Interviewer: What surface of the target does the binder cover?

Designer: A patch of helix, strand and loop, with both hydrophobic and polar side chains, on a YqaJ viral recombinase domain-containing protein from a marine sediment metagenome.

Interviewer: The target sequence is: MSGETKMWDYLRPKLKPYGHFERIESHETSVGTPDVSYCIEGYCNHLELKYTEKERGCVLRPSQSAWFRNRCRAKGQPWLLLHANIRQTRGYCLIPGTNVPGLVHTKDVKEWLHKGIMIWEGKIIIEQLVTFLGTYLMVSREGSDGKEKEESSGLILPSHIKRN

The starting design, a 91-residue minibinder, is: SPKKVKLMIPVARLFIREFSELGFNDAKELLEFVERLVDEQIDKPDEDKFFEIVEEFLEEHADEFENPDEDYEEAVESFWEKFKELWEEYK

This is the structural model for those sequences.
Amino acid sequence: MSGETKMWDYLRPKLKPYGHFERIESHETSVGTPDVSYCIEGYCNHLELKYTEKERGCVLRPSQSAWFRNRCRAKGQPWLLLHANIRQTRGYCLIPGTNVPGLVHTKDVKEWLHKGIMIWEGKIIIEQLVTFLGTYLMVSREGSDGKEKEESSGLILPSHIKRN
Amino acid sequence: SPKKVKLMIPVARLFIREFSELGFNDAKELLEFVERLVDEQIDKPDEDKFFEIVEEFLEEHADEFENPDEDYEEAVESFWEKFKELWEEYK
């Protein structure tokens, strides 16, 4: 059983209360199509599942990169969820589709984590995942270009959590 | 809880529509705000607490993406009225 299949088997019963989630098991028709098609409260989208047990085992195929690029050019916001099960680092990272195409150039888990908008150490919090998956969160504002990304160190990147 | 999350999603979408000019790009912070708002309101809508939480969030972001017009009062009132409709639908 592949790591992505184990990931899906774990996630499927937890996601089921929140919407309709279907894993696309056939690869004969669509090269690069994400593993999971879903609908949450009328918002329909796609989620790619990735699993790694190695620091340099994150692999995005070129067809998957192209799929994400094309969907994002059409103003979609597909998601990628990475499960890292590495010796002393276990967790999940949610990566927005706009950050996915460039991952084709690296297998380094740290570079993938750097592209995430949410990291869960250990267990994933399903309620938080579902809220991201069910909401189109790319809110454009005038003059949003030029925003600098805050640098985070270590395996747990980017510091999206603000505490006062 | 499935009921809480089912309310959080349309509330997040509503906030984005009502305050589209805020220009926020921190999805985690939006999630935390929406969760706090729903947690406070889910048992019984309370206008004073609703406005307090919403206005606190808007003030927190004022320096980052402040609109000089500062006239969010109509949007906050619209958000409250539509939130009550959502709450009744998902109660």

What is our evidence?

Designer: Every structure and binding change comes from a computer model, and none is measured. Each design is compared with its parent, the best so far.

Interviewer: What would you expect L31K, in the binder's helix 2, to do to binding?

Designer: Probably weaken it. The mutation swaps a hydrophobic side chain for a charged one, but neither design has a reliably placed binder, so contacts can't explain the drop.

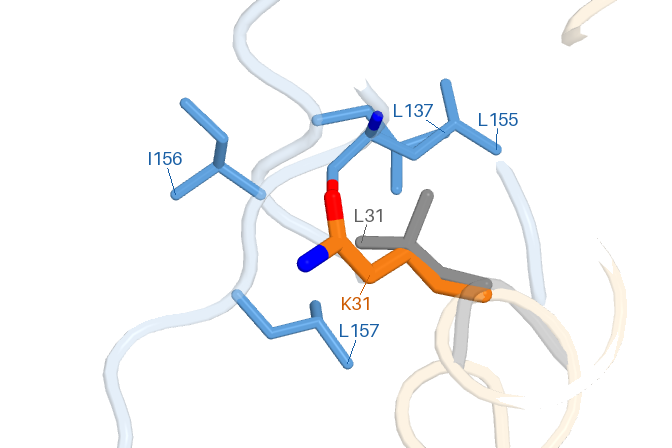
L31K with target L137 and L155 to L157, showing the old side chain in gray, the new in orange and the target in blue. Dashes in these pictures mark polar contacts in a single prediction; the text follows the consensus of the predictions, so the two can differ.

Interviewer: Is L31T an upgrade?

Designer: More of a predicted sidegrade. Threonine is smaller and polar but uncharged, and the binder's placement remains uncertain. We keep leucine.

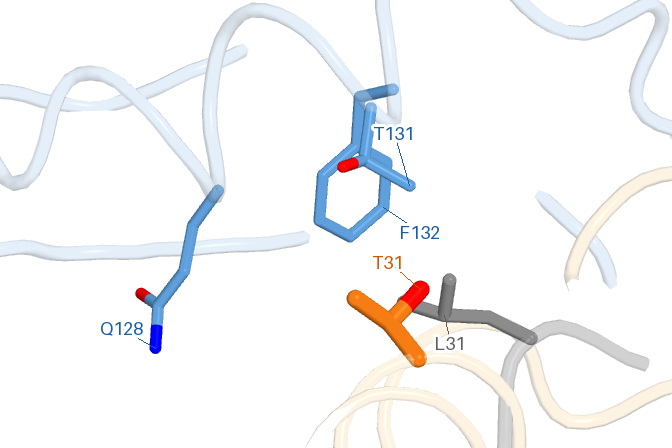
L31T with target Q128, T131 and F132.

Interviewer: Does P2I, in helix 1, reduce binding?

Designer: No, predicted binding increases. The binder now takes a credible pose, with its I2 against target Y18. Isoleucine plausibly gives that aromatic ring a better hydrophobic partner. This becomes the parent.

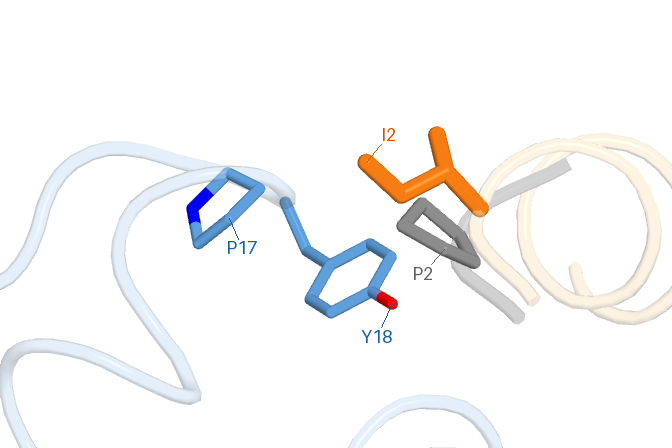
P2I with target P17 and Y18.

Interviewer: Is the A12M version a better binder than that parent?

Designer: Yes, by the prediction. Alanine in helix 1 only grazes target T131 and T135, whereas methionine packs against both and against F132. Its long, flexible chain seems to fill space alanine leaves open. As the pose shifts, binder I2 adds target P17, while binder I16 leaves target T135 and L137. M12 carries forward.

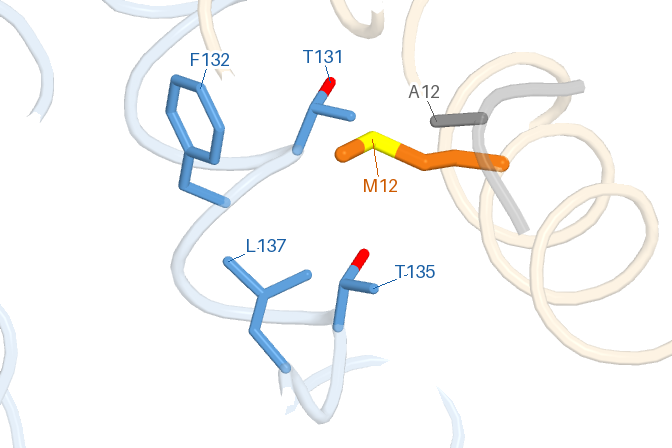
A12M with target T131, F132, T135 and L137.

Interviewer: Any binding benefit from L22F, L30T and L31A together?

Designer: None, they're a predicted liability. Binder positions 22 and 30 have no lasting contact either way. L31 rests on target Q128, T131 and F132, and alanine keeps only F132. Despite new contacts elsewhere, the shifted binder also loses M8's packing on target T131 and E35's hydrogen bond to target Q128. Shortening L31 may be the cost, but it isn't isolated.

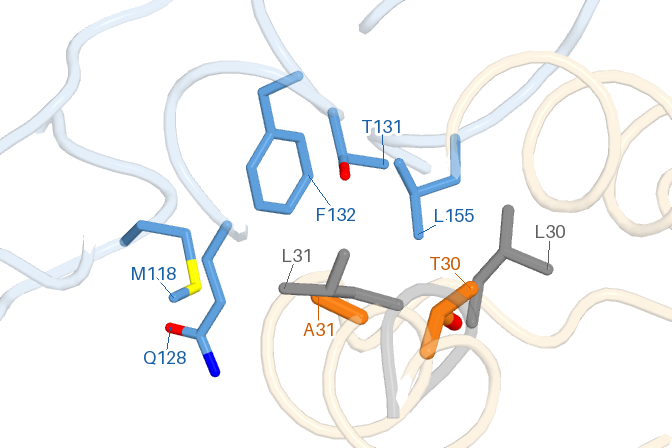
L31A and L30T with target M118, Q128, T131, F132 and L155.

Interviewer: What should S1R do to binding strength?

Designer: Probably nothing. Serine, at the binder's tip, brushes target Y18 and E127. Arginine packs on E127 and forms a salt bridge, but at an exposed chain end, water may compete away the benefit. S1 stays.

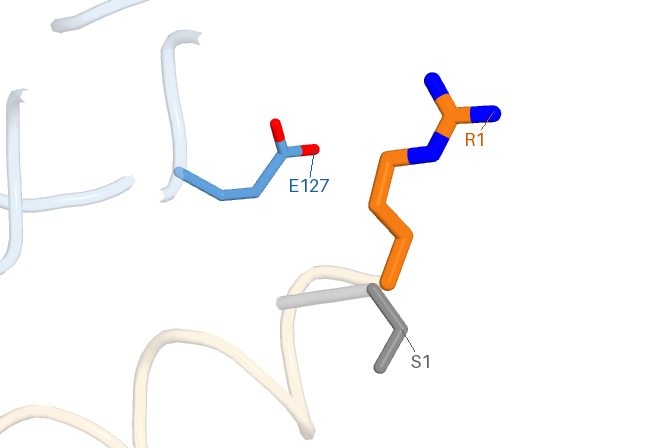
S1R with target E127.

Interviewer: Would E21D be an upgrade?

Designer: No, a sidegrade in the model. The helix 1 glutamate only skims target H160, and the shorter aspartate has no regular partner, so there seems little to lose. The parent stands.

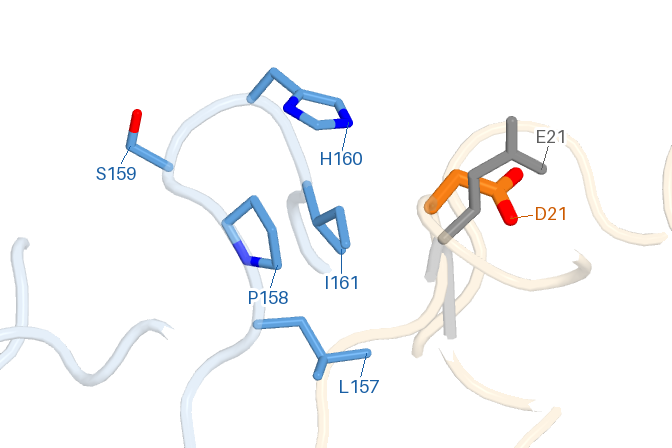
E21D with target L157 through I161.

Interviewer: Does S20G weaken binding?

Designer: No, predicted binding holds. Serine in helix 1 lightly touches target P158 and S159, and glycine just P158. The pose moves and binder F24 picks up target P96, I117 and V139, with no net gain. We keep serine.

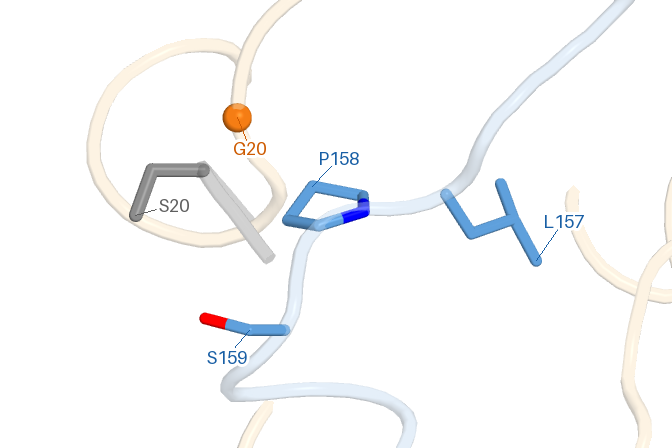
S20G with target L157, P158 and S159.

Interviewer: Does combining M12F, D26S and A27V make a better binder?

Designer: No, a poorer one, as modelled. Binder F12 keeps target T131 and T135 but trades F132 for L137, and binder M8 loses T131. Loop position 26 remains a glancing contact, and V27 sits on target I117 and F132 as alanine does. A rigid ring may fit less well than methionine, though any of the three could be responsible.

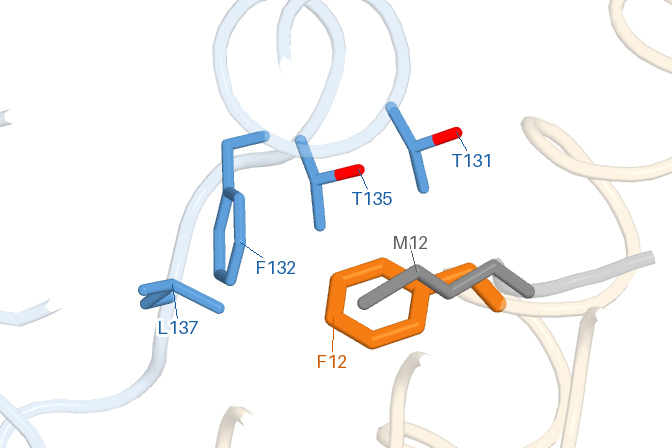
M12F with target T131, F132, T135 and L137.

Interviewer: Any benefit from G23S?

Designer: No predicted benefit, no harm. Neither residue in this binder loop holds on to the target. Binder M12 adds target L137 as the pose shifts, but the parent stays.

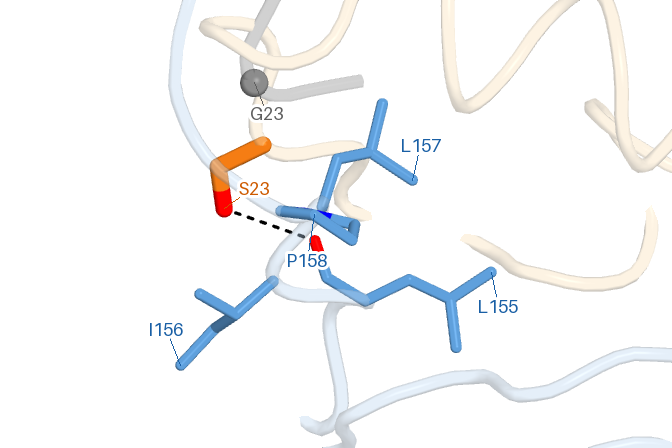
G23S with target L155 through P158.

Interviewer: What do you expect from E74Y, in helix 4?

Designer: Probably much stronger binding. Yet neither residue has a stable target contact. The binder resettles: its S1 makes a backbone hydrogen bond with target E127, its I9 packs on E41, and its I16 regains T135. Meanwhile binder M12 and A27 leave target F132, and A27 also leaves I117. The effect looks indirect, perhaps through the binder's own packing. This is the new parent.

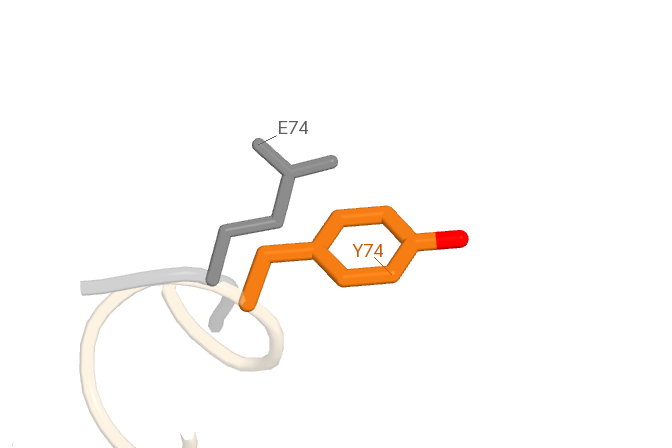
E74Y, with no target residue close enough to draw.

Interviewer: Is N67E an upgrade?

Designer: No, a large predicted downgrade. The loop asparagine only grazes target I161, and glutamate loses even that. The pose changes, separating binder I9, I16 and N25 from target E41, T135 and L155, respectively. The first two contacts arrived with E74Y, which suggests they matter, though why this added charge undoes them is unclear.

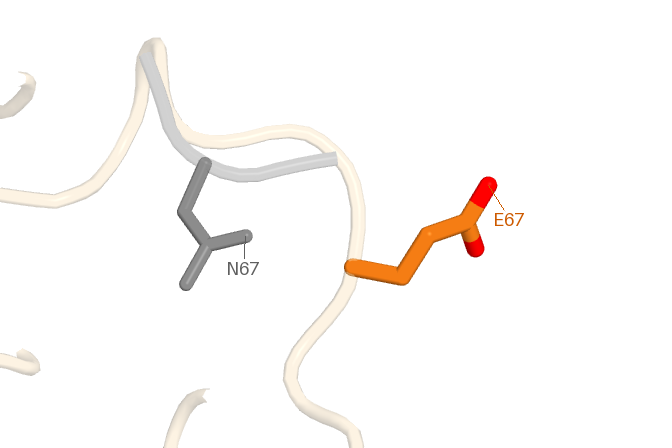
N67E, with no target residue within drawing range.

Interviewer: Do L14Y, E21A and F79W together reduce binding?

Designer: No, they're predicted to increase it. None of these helix 1 and helix 4 positions keeps a target contact before or after, and the shifted binder's N25 even loses target L155. Contacts don't explain the gain. Larger aromatics might firm up the fold, and alanine favors a helix, but no mutation can be credited alone. All three carry forward.

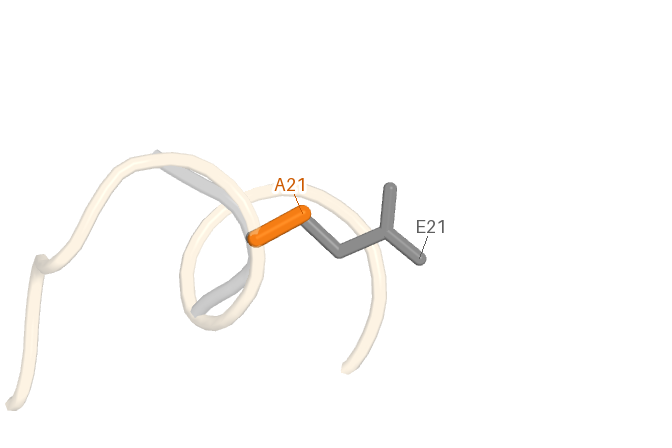
E21A, with no target residue near enough to show.

Interviewer: Is a design with R13V, R17P and L31W the better binder?

Designer: No, it's predicted to be far poorer, and it has no dependable pose. In the parent, binder R13 hydrogen bonds to the backbone of target I40, E41 and G134, which valine's side chain cannot do. Binder R17 only brushes target I161, but proline there could break helix 1. Tryptophan may crowd L31's place on target Q128, T131 and F132. Any of these could contribute.

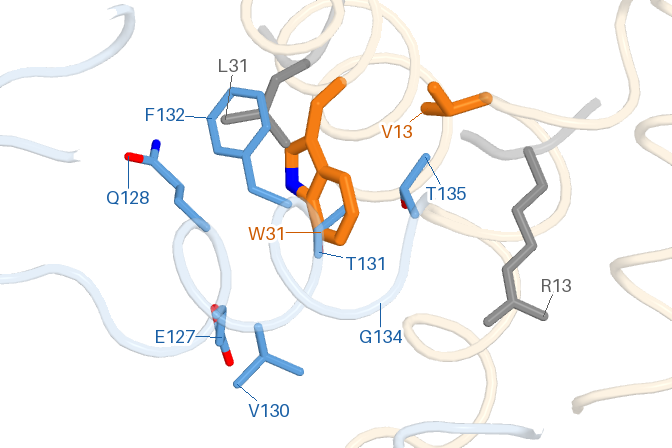
L31W and R13V on the parent's pose, with target E127, Q128, V130 to F132, G134 and T135.

Interviewer: Any gain from S20P?

Designer: None, it's a computed liability. In this parent, binder S20 packs on target L157, while proline just skims R141 and I156. Binder residues 18, 19 and 21 find new contacts on the target's 155 to 158 stretch, without making up the difference. Since glycine is tolerated in an earlier parent, I suspect proline's rigid ring distorts the end of helix 1.

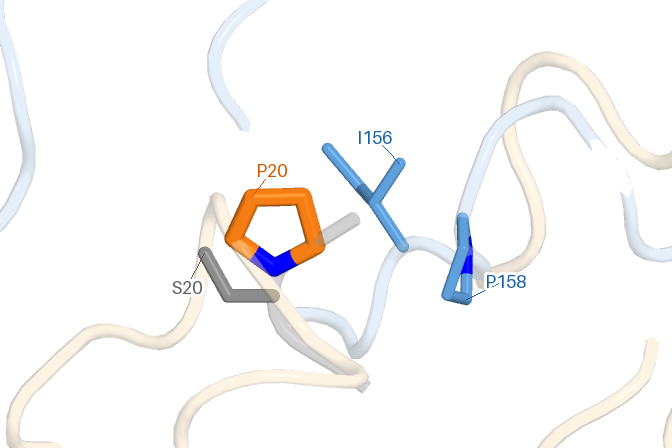
S20P with target I156 and P158.

Interviewer: What would N25W, L31Q and E35Q do together?

Designer: Probably weaken binding sharply. Binder N25 lies on target I156, whereas tryptophan moves to M138, V139 and S140. Binder Q31 keeps target Q128 and F132 but loses T131. At binder position 35, glutamine removes a like-charge pairing with target E127, but also gives up the hydrogen bond and packing with Q128. Any electrostatic relief seems outweighed, though the three effects can't be separated.

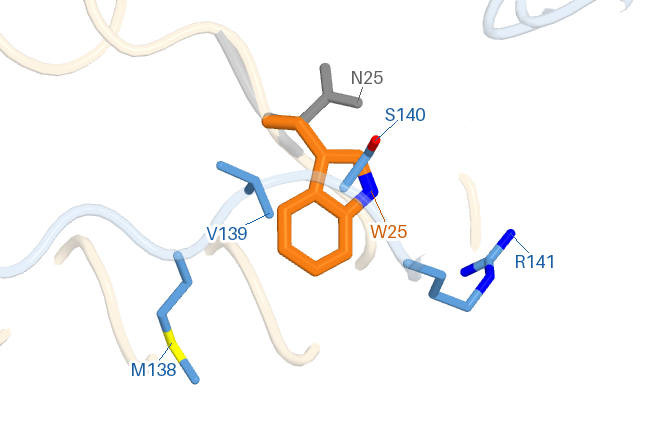
N25W with target M138 through R141.

Interviewer: Is K6R an upgrade?

Designer: A predicted sidegrade. The helix 1 lysine hardly meets target E41, and arginine keeps the charge without finding a steady partner. K6 stays.

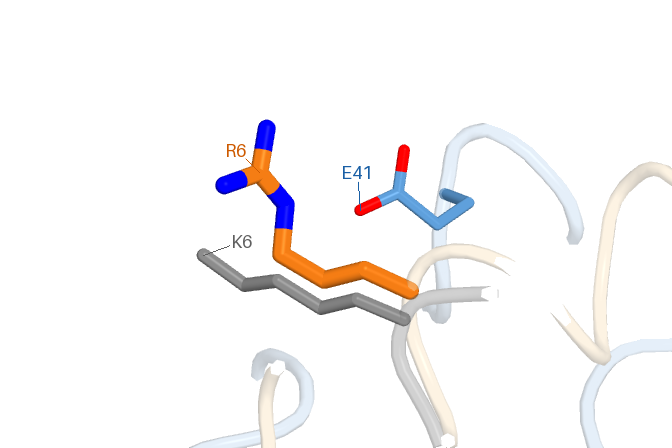
K6R with target E41.

Interviewer: Do V5A, M8S and N25T reduce binding?

Designer: Yes, greatly, in the prediction. Binder V5 packs on target Y18, E127 and V130, and alanine loses V130. Binder M8 packs on target T131, which serine only grazes. T25 keeps asparagine's contact with target I156. That points toward lost hydrophobic bulk on helix 1, although the pose shifts and no mutation is isolated.

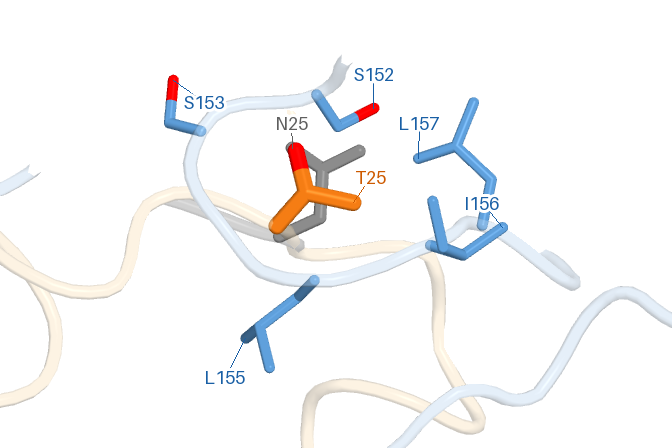
N25T with target S152, S153 and L155 to L157.

Interviewer: Which design is best overall?

Designer: The one carrying P2I, A12M, L14Y, E21A, E74Y and F79W. It has a confidently modelled interface and far better predicted binding than the start.

Its sequence is: SIKKVKLMIPVMRYFIREFSALGFNDAKELLEFVERLVDEQIDKPDEDKFFEIVEEFLEEHADEFENPDEDYEYAVESWWEKFKELWEEYK

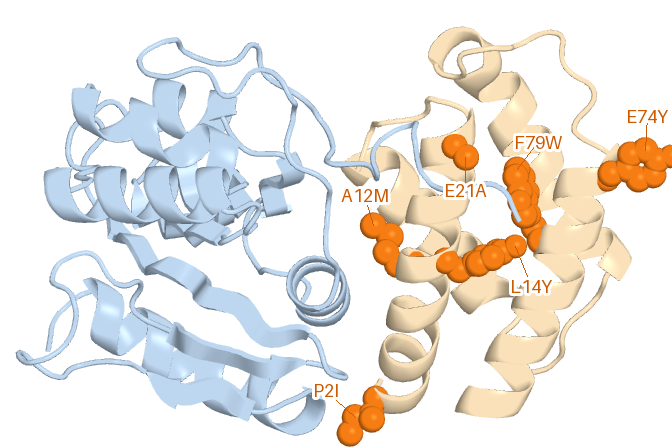
The final complex, with the target pale blue, the binder pale orange and side chains that differ from the start as orange spheres.

Interviewer: So what does this target want from a binder?

Designer: The predictions favor a hydrophobic stripe along binder helix 1: I2 on target P17 and Y18, V5 on Y18 and V130, M8 and M12 on T131, and M12 and I16 on T135. Isoleucine at 2 and a long, flexible chain at 12 have the most direct support. From helix 2, they favor leucine at 31 over target Q128, T131 and F132.

Polar side chains complete the modelled interface. Binder R13 hydrogen bonds to the target backbone, binder K4 forms a salt bridge with target E127, and binder E35 hydrogen bonds to target Q128. At the edge, binder S20 and N25 rest on target L157 and I156. Away from the interface, the predictions favor tyrosine at binder position 74 and the combination of Y14, A21 and W79.

They disfavor lysine at binder position 31, proline at 20 and glutamate at 67. With less certainty, because the mutations come in groups, they also argue against shrinking 5 and 8, putting a ring at 12 or proline at 17, and replacing R13, L31 or E35.